# Side-chain swaps in a nanobody against a bacterial phage-related protein

The target is a phage-related protein from bacteria.

Target sequence: MIIKFYQKQSGKNPVAEFINDLPSDEIARLAGCLKSVEELGFDSPRVQFRQIKGSLWEIKIKTSRSGYRFFYVCIQKEIIVLLHAYKKQSQKAPKQDIELAEKRMMEVYDNESTYLK

Starting nanobody, numbered sequentially along the chain: QVQLQESGGGLVQAGGSLRLSCAVSGIDNGLFLTYWYRQAPGKQRELVAIINFSGRATYADSAKGRFTISRDNTKNTVYLQMDNLKPEDTAVYYCNALLLLDMYWGQGTQVTVSS

A model of the two together, with the target as the first chain:
């Protein structure tokens, strides 16, 4: 699998910005978990996958400090595009986070060539 | 191709200062965590400092209060300001970066602190 980050028209990557704002040990932990998805695909033992709605899915990562959620869409069978990330505060995904991820998923579909390079 | 280039090493007297630079080329912005390591002859490589893209820093105990890590995102460059240098700071200093999900190393720059 190949992991890509959703990119705004400005060129910024909000998921990368979310991760970059964490403590350095959390950054290293999350990067390692996401790398295991690239290497092992959906068989990675370091993460959990959950379908949210249709093509919208979620990667769940638990660290010693927090639980993290990464909404994603898969394109071309091999590309995971991370759409939105948040730190878990409750058992349910917040409605606003799902709506943002759905909007970004549609943008990815409309601009797939950006993620095929 | 992604490249890390350290610079700013050299010979300095004890109590002096040096500023190391790590310039990153060949990649745009993204997931970006940068480390400074050092290795003295016959010793294990040890962490000195870490900085994330937003500028949040973490220091090893040996560096706290004397060393400052910083970054300039417009130049894709990370700095290590080393003040009040001691002979025990003599080492090769290495820049290491997590870019997206991959790790990259620089070639190292020598710092020599004379008594």
């Amino acid at each position: 699998m190949i992991i890509k980050f959703y990119q705004k028209q400005s060129g910024k990557n909000p998921v990368a910005e979310f991760i970059n704002d964490l403590p350095s040990d959390e950054i290293a932990r999350l990067a390692g978990c996401l790398k295991s998805v690239e290497e092992l695909g959906f068989d990675s033992p370091r993460v959990q996958f959950r379908q949210i709605k249709g093509s919208l899915w979620e990667i769940k990562i638990k660290t010693s400090r927090s639980g993290y959620r990464f909404f994603y869409v898969c394109i071309q069978k091999e590309i995971i595009v991370l759409l939105h990330a948040y730190k878990k505060q409750s058992q349910k995904a917040p409605k606003q986070d799902i709506e943002l991820a759905e909007k970004r998923m549609m943008e990815v579909y409309d601009n797939e060539s950006t993620y095929l390079k | 191709q992604v490249q890390l280039q350290e610079s700013g090493g050299g010979l300095v007297q004890a109590g002096g200062s040096l500023r190391l630079s790590c310039a990153v080329s060949g990649i745009d912005n993204g997931l970006f965590l940068t480390y400074w390591y050092r290795q003295a002859p016959g010793k294990q490589r040890e962490l000195v400092a870490i900085i994330n893209f937003s500028g949040r820093a973490t220091y090893a105990d040996s560096a706290k209060g004397r060393f400052t890590i910083s970054r300039d995102n417009t130049k894709n460059t990370v700095y290590l300001q080393m003040d009040n240098l001691k002979p025990e700071d003599t080492a090769v200093y290495y820049c290491n970066a997590l870019l997206l999900l991959d790790m990259y190393w620089g070639q190292g720059t020598q710092v020599t602190v004379s008594s």

All structures here are computed, and every statement about binding rests on a predicted score for the interface, not on a measurement.

## N52H

The N52H variant is predicted to bind far more weakly than the starting design, which remains the template. In the binder's CDR2, Asn52 hydrogen-bonds to the backbone of target Asn20 and Leu22. With histidine there, the nanobody cannot be placed reliably on the target. The larger, rigid ring may not fit where a compact amide approaches the main chain.

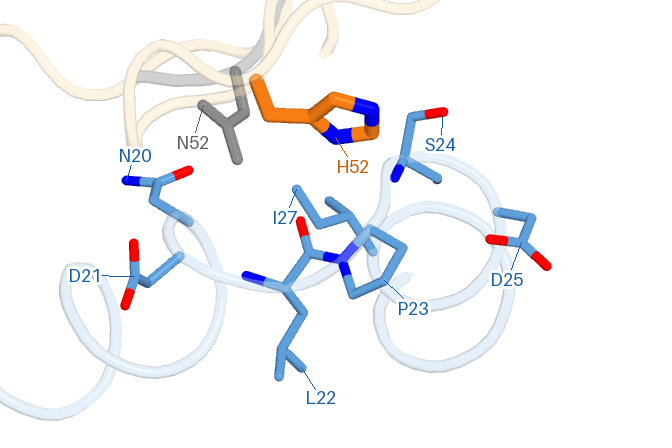
N52H laid onto the template's pose, with the old side chain in gray, the new one in orange and target residues, including Asn20, Leu22 and Ser24, in blue. Each close-up shows one of several predicted models, with close polar atoms joined by dashes; the text follows the consensus of the predictions, so the two can differ.

## L101V

Predicted binding is reduced by L101V, and the swap is dropped. Binder Leu101, in CDR3, lies against target Ile3, Ala31, Leu34 and Glu38, whereas the valine variant has no dependable binding geometry. Valine is still hydrophobic but is one carbon smaller, so it probably cannot span this largely nonpolar patch.

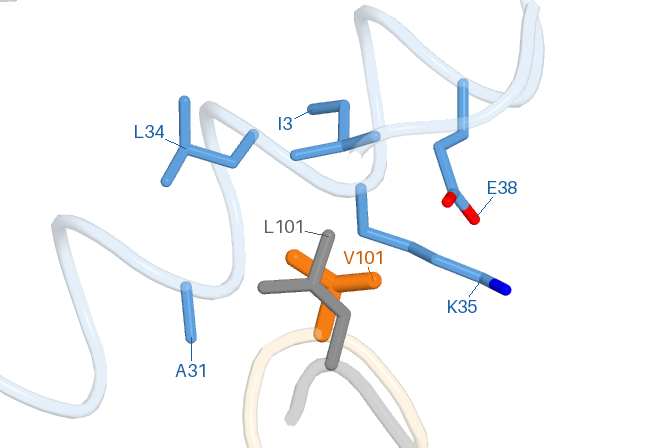
L101V beside target Ile3, Ala31, Leu34, Lys35 and Glu38.

## S54R

With S54R, the nanobody is predicted to bind more tightly, and this variant becomes the template. Ser54 in CDR2 only grazes target Asn20 and Asp21, while Arg54 forms a salt bridge with Asp21. The gain plausibly comes from a side chain with both the reach and the positive charge to pair with that carboxylate.

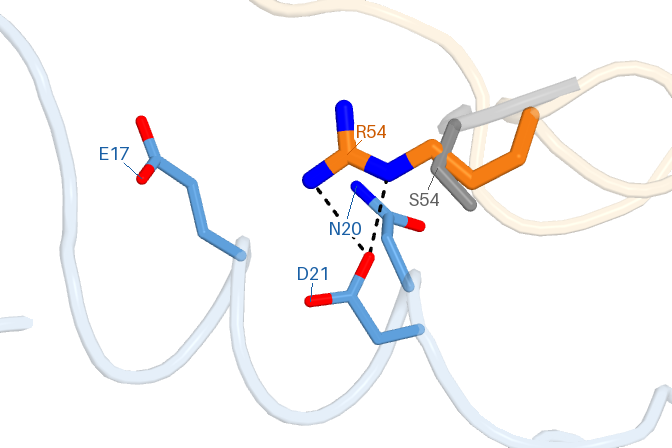
S54R with target Glu17, Asn20 and Asp21.

## N29L

N29L is far inferior by the score and is not kept. Binder Asn29, in CDR1, makes only glancing contact with target Gly11 and Asn13, yet leucine leaves the whole pose uncertain. Such light contacts do not explain so large a loss, although a polar amide may suit this target loop or help shape CDR1.

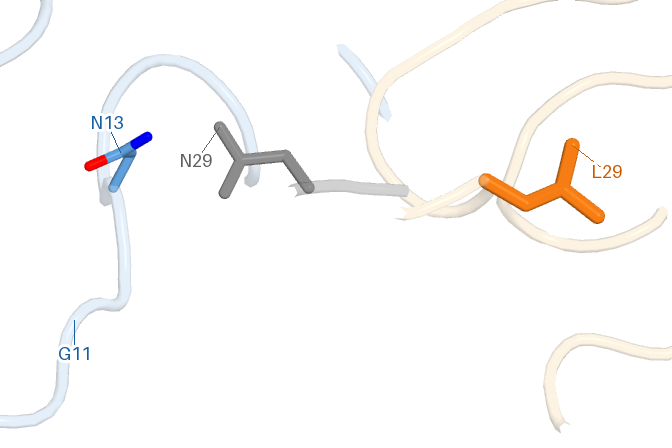
N29L superimposed on the template's pose, near target Gly11 and Asn13.

## N52I/L101N

The double swap N52I/L101N greatly reduces predicted binding, so the template stands. In that template, binder Asn52 just brushes target Asn20, Leu22, Ser24 and Ile27, and binder Leu101 still covers target Ile3, Ala31, Leu34 and Glu38. The variant yields no trustworthy complex. A polar amide is likely a poor partner for the nonpolar patch, but its effect cannot be separated from that of N52I.

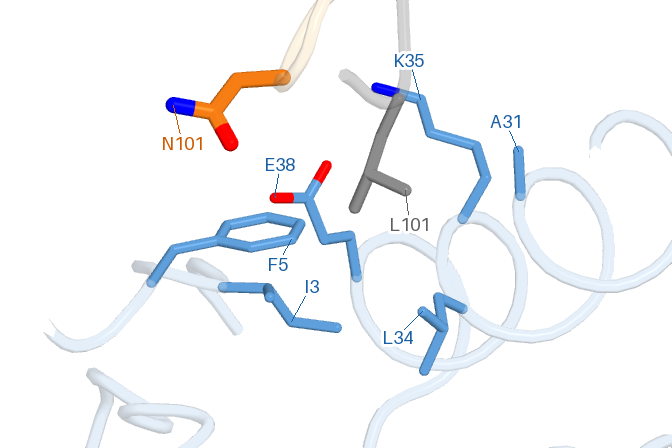
L101N overlaid on the template's pose, among target Ile3, Phe5, Ala31, Leu34 and Glu38.

## G30I

Predicted binding is improved by G30I, which joins S54R in the template. Gly30 in CDR1 has no side chain and, in the preceding template, no stable contact with the target. Ile30 rests against target Asn13 and Ala16, suggesting that the added hydrocarbon covers surface that glycine leaves unused.

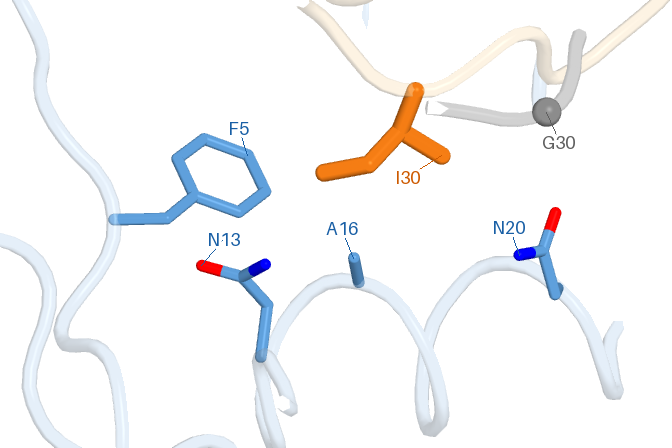
G30I with the earlier binder laid onto the new pose, showing target Phe5, Asn13, Ala16 and Asn20.

## T58E

T58E leaves predicted binding essentially unchanged and is not carried forward. Thr58 in CDR2 has no consistent partner on the target, while Glu58 reaches target Ser24 with a hydrogen bond. The new bond may do little more than repay the cost of drawing water away from the two polar groups.

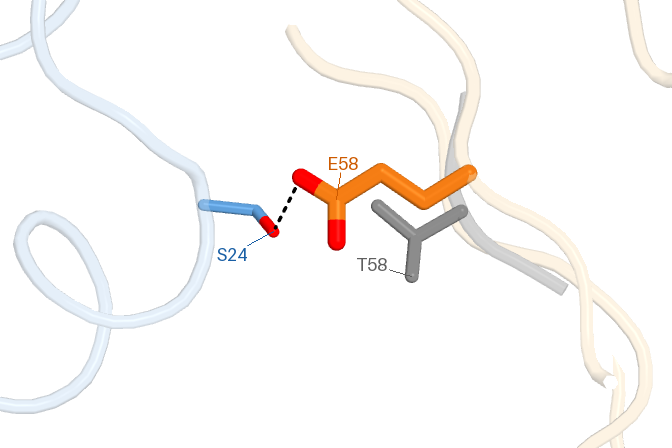
T58E and target Ser24.

## L33F/R56Q/D102Y

The L33F/R56Q/D102Y variant is predicted to bind much more weakly and is set aside. In the template, binder Leu33 sits against target Ser24, Ile27 and Ala28, and binder Arg56 hydrogen-bonds to the backbone of target Leu22. Binder Asp102 forms a salt bridge with target Lys35, though it also lies near the like charge of target Glu38. The variant's placement is unreliable. Crowding by the phenyl ring or loss of the charge pair could be responsible, but no swap is isolated.

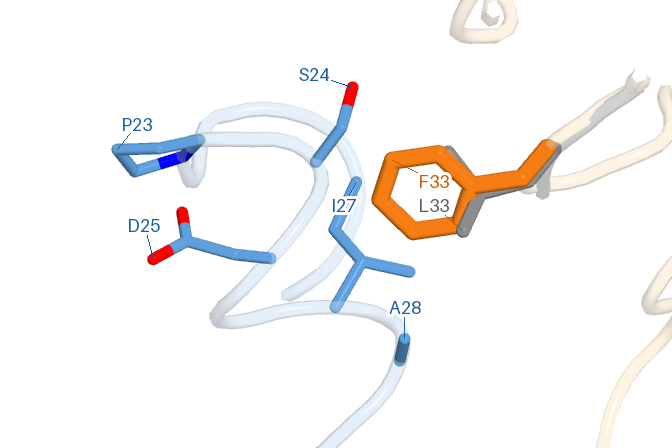
L33F laid onto the template's pose, facing target Ser24, Ile27 and Ala28.

## L33A/L101D

By the score, L33A/L101D is far inferior, and both leucines stay. Binder Leu33 contacts target Ser24, Ile27 and Ala28, while binder Leu101 contacts target Ile3, Ala31, Leu34, Lys35 and Glu38. No credible pose emerges for the variant. Alanine removes most of one packing side chain, and aspartate would bring a negative charge to nonpolar surface near target Glu38, so either swap might do harm.

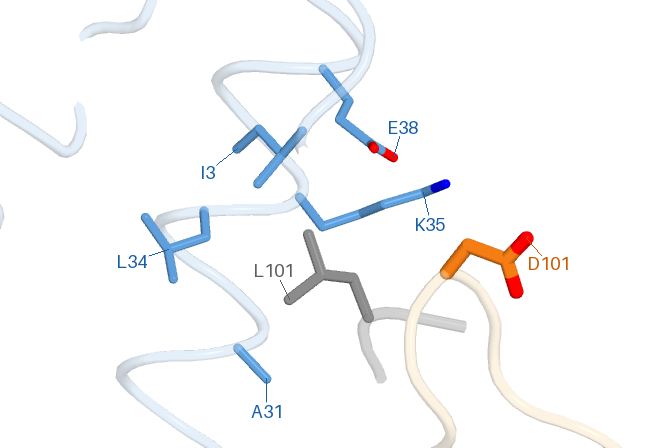
L101D superimposed on the template's pose, with target Ile3, Ala31, Leu34, Lys35 and Glu38.

## N52R/L101R

Predicted binding is sharply reduced with N52R/L101R, leaving the template as it is. Long cationic side chains replace binder Asn52, which skims the target around Ser24, and binder Leu101, which fills the patch around target Ala31 and Leu34. Arg101 could in principle pair with target Glu38, but it would also approach target Lys35, and the modelled complex is too uncertain to show either. Excess bulk or charge at either position is a possible cause.

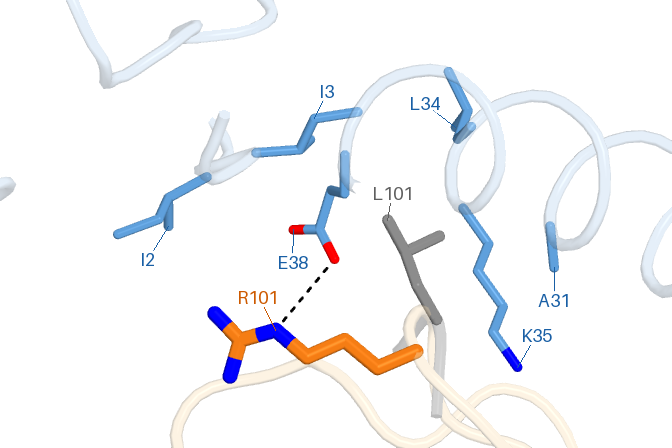
L101R among target Ile3, Ala31, Leu34, Lys35 and Glu38.

## I50V/F53S

I50V/F53S is superior by the score, and both CDR2 swaps enter the template. Binder position 50 makes marginal contact with target Ser24 before and after. Binder Phe53 only grazes target Asn20, whereas Ser53 hydrogen-bonds to it. A small hydroxyl may suit that amide better than an aromatic ring does, although neither swap is tested alone.

Contacts also shift elsewhere. Binder Asn29 gains a hydrogen bond to target Asn13, and binder Ile30 trades Asn13 for target Glu17 and Asn20. Binder Arg56 loses its bond to the backbone of target Leu22, and binder Leu101 no longer lies against target Lys35.

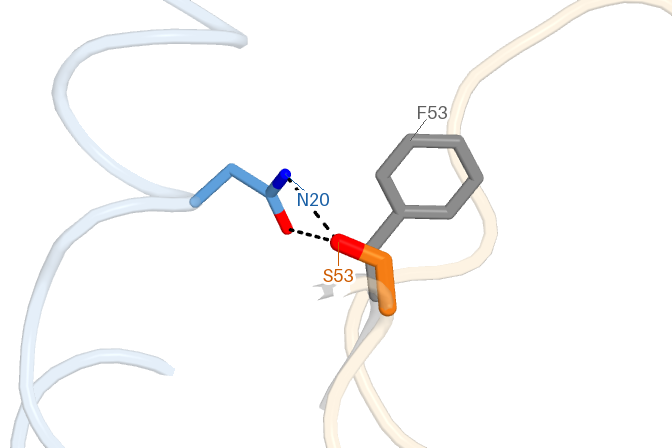
F53S next to target Asn20.

## I30D

The I30D variant is predicted to bind more weakly, so isoleucine is retained. Binder Ile30 nestles against target Ala16, Glu17 and Asn20, while Asp30 holds no lasting contact. Aspartate offers little nonpolar surface and may be repelled by target Glu17. Together with G30I, this suggests that the position contributes through hydrophobic packing.

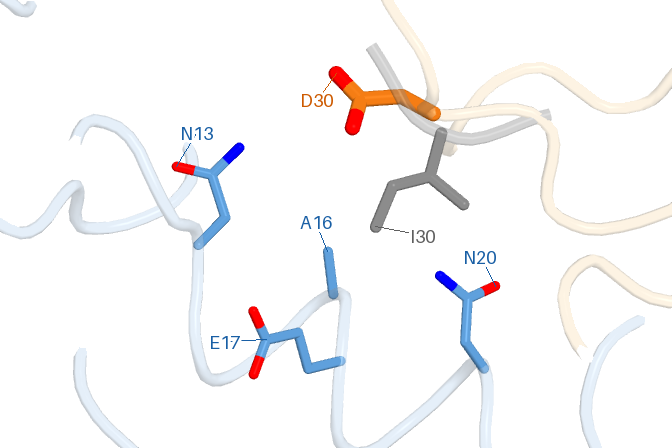
I30D with target Asn13, Ala16, Glu17 and Asn20.

## R56I/L99I/L101I

R56I/L99I/L101I improves predicted binding and becomes the template. Binder positions 56 and 99 have no persistent target contact before or after. At binder position 101, isoleucine keeps leucine's contacts with target Ile3, Ala31 and Leu34, gives up Phe5, and adds Lys35 and Glu38. Meanwhile, binder Arg54 gains a hydrogen bond to the backbone of target Asn20 and packing against target Asp21.

Unlike valine, isoleucine preserves leucine's volume, which may be why the patch accommodates it. The improvement belongs to the three swaps together, since the other two could act through loop shape.

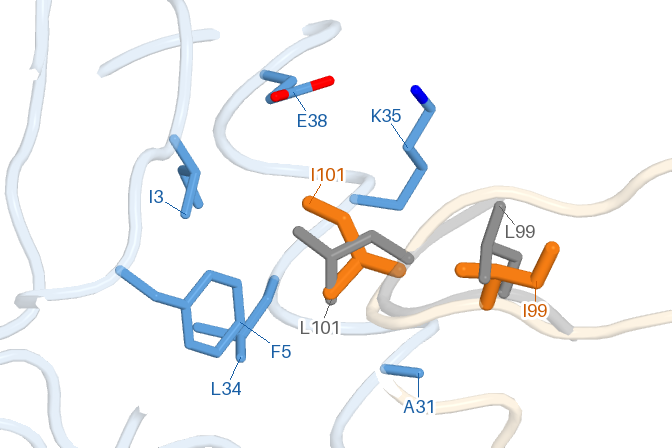
L101I and L99I, shown with target Ile3, Phe5, Ala31, Leu34, Lys35 and Glu38.

## I30R/L33Y/N52G

With I30R/L33Y/N52G, the nanobody is predicted to bind far more weakly, and none of the swaps is kept. In the template, binder Ile30 meets target Ala16, Glu17 and Asn20, binder Leu33 meets target Ser24, Ile27 and Ala28, and binder Asn52 scarcely reaches Ser24. The variant has no well-defined pose. Larger, more polar side chains may disrupt CDR1 packing, and glycine may loosen CDR2, but their shares are unknown.

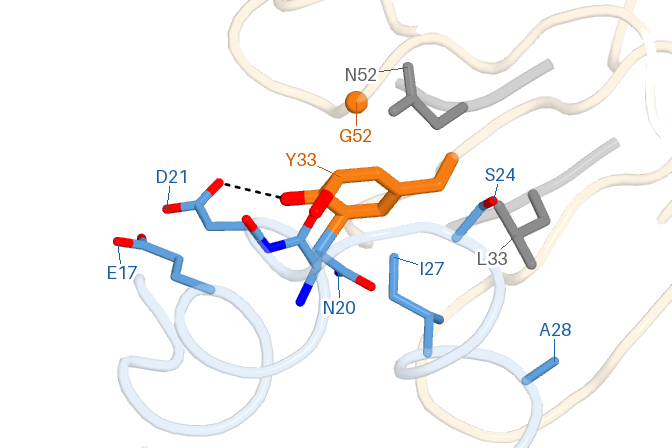
L33Y and N52G near target Asn20, Asp21, Ser24, Ile27 and Ala28.

## I30L/N52I/S53G

The I30L/N52I/S53G variant is greatly inferior by the score and is discarded. Leucine reshapes the side chain lying on target Ala16, Glu17 and Asn20, and isoleucine replaces an amide at the edge of target Ser24. Glycine removes the hydroxyl that bonds to target Asn20. The resulting complex is too doubtful for its contacts to be read. Both variants containing N52I fare badly, but each carries other plausible causes.

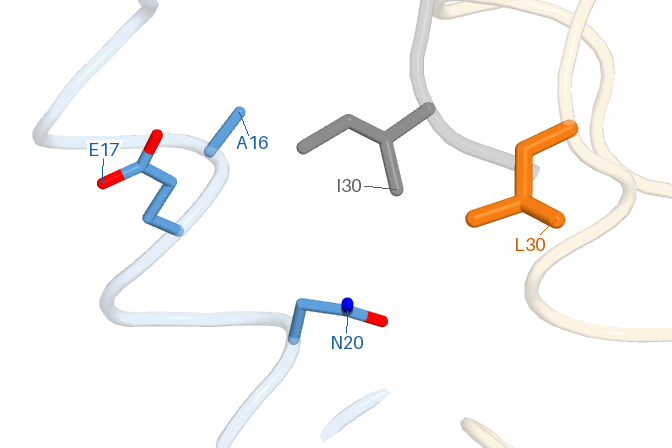
I30L overlaid on the template's pose, beside target Ala16, Glu17 and Asn20.

## F32G

F32G reduces predicted binding by a wide margin, and the template keeps phenylalanine. The ring of binder Phe32, in CDR1, lies across target Ala16, Ile19, Asn20 and Ile27, whereas Gly32 retains only a faint contact with Asn20. Binder Ile30 also loses its packing against target Ala16, Glu17 and Asn20. The large side chain therefore seems both to cover the target and to hold the neighboring part of the loop in place.

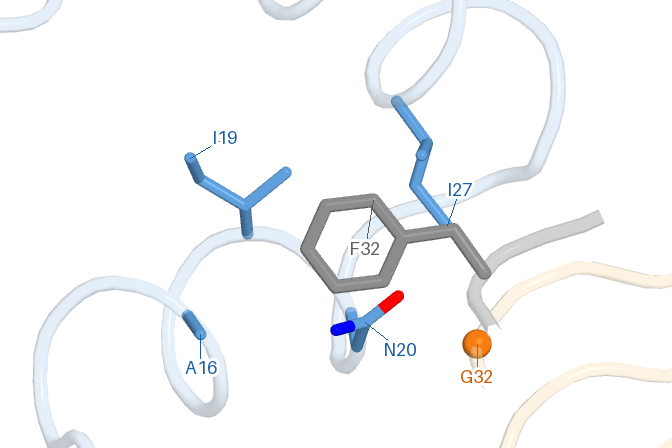
F32G facing target Ala16, Ile19, Asn20 and Ile27.

## F32M

Predicted binding is about the same with F32M, so the template does not change. Binder Met32 reaches the same target residues as phenylalanine: Ala16, Ile19, Asn20 and Ile27. Set beside the glycine result, this implies that the site needs hydrophobic bulk but not necessarily an aromatic ring.

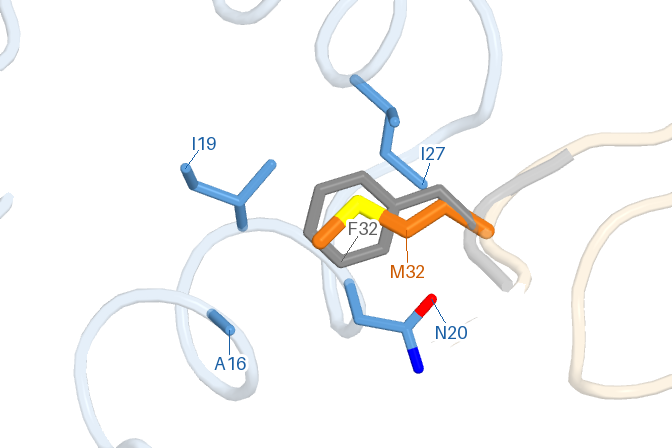
F32M with target Ala16, Ile19, Asn20 and Ile27.

## L33I

The L33I variant is predicted to bind much more weakly and is not adopted. Binder Leu33 spans target Ser24, Ile27 and Ala28, but Ile33 holds only Ile27. In addition, binder Ile30 loses contact with target Glu17, and binder Arg54 loses its hydrogen bond to the backbone of target Asn20. Because the two side chains are isomers, shape is the likely cause: branching next to the backbone may alter how the nanobody sits on this helix.

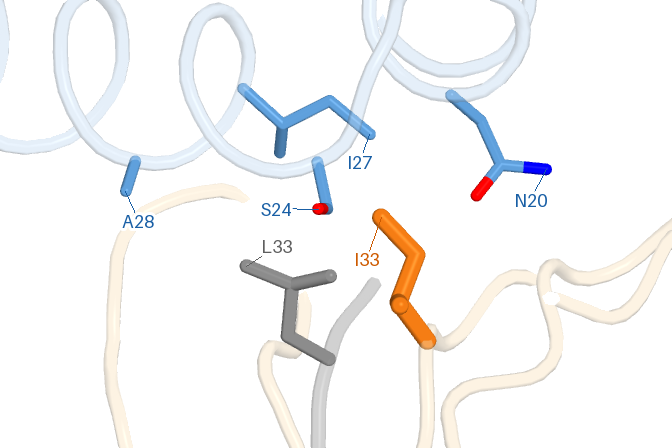
L33I beside target Asn20, Ser24, Ile27 and Ala28.

## The resulting design

The best design carries G30I/I50V/F53S/S54R/R56I/L99I/L101I. It is predicted to bind far more tightly than the starting nanobody, and its interface is modelled with confidence.

Final sequence: QVQLQESGGGLVQAGGSLRLSCAVSGIDNILFLTYWYRQAPGKQRELVAVINSRGIATYADSAKGRFTISRDNTKNTVYLQMDNLKPEDTAVYYCNALILIDMYWGQGTQVTVSS

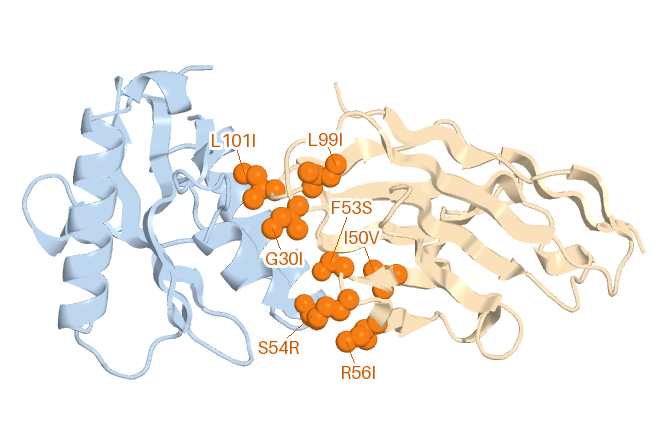
The whole final complex, with the target in pale blue, the binder in pale orange and side chains that differ from the start as orange spheres.

## What the predictions favor against this target

The predictions favor closely fitted hydrophobic side chains against the target's helices. In CDR1, these are isoleucine at 30 against target Ala16, Glu17 and Asn20, phenylalanine or methionine at 32 over target Ile19 and Ile27, and leucine at 33 across target Ser24, Ile27 and Ala28. In CDR3, isoleucine or leucine at 101 suits the patch formed by target Ile3, Ala31 and Leu34. Binder Leu98 and Leu100, never varied, add packing against target Ala31 and Phe5, respectively.

Polar contacts surround this packing. Arginine is favored at binder position 54, where it finally rests against target Asp21 and bonds to the backbone of target Asn20 and Leu22. Binder Asn29 and Ser53 hydrogen-bond to target Asn13 and Asn20, respectively, and binder Asp102 pairs with target Lys35, although positions 53 and 102 are changed only in combinations.

On the binder, the predictions disfavor leucine at 29, aspartate at 30, glycine at 32, isoleucine at 33, histidine at 52 and valine at 101. Combined swaps argue less firmly against polar or charged residues at 101 and against small or aromatic ones at 33. Binder Asn52 is best retained despite its slight final contact, because every variant that replaces it is predicted to bind far more weakly.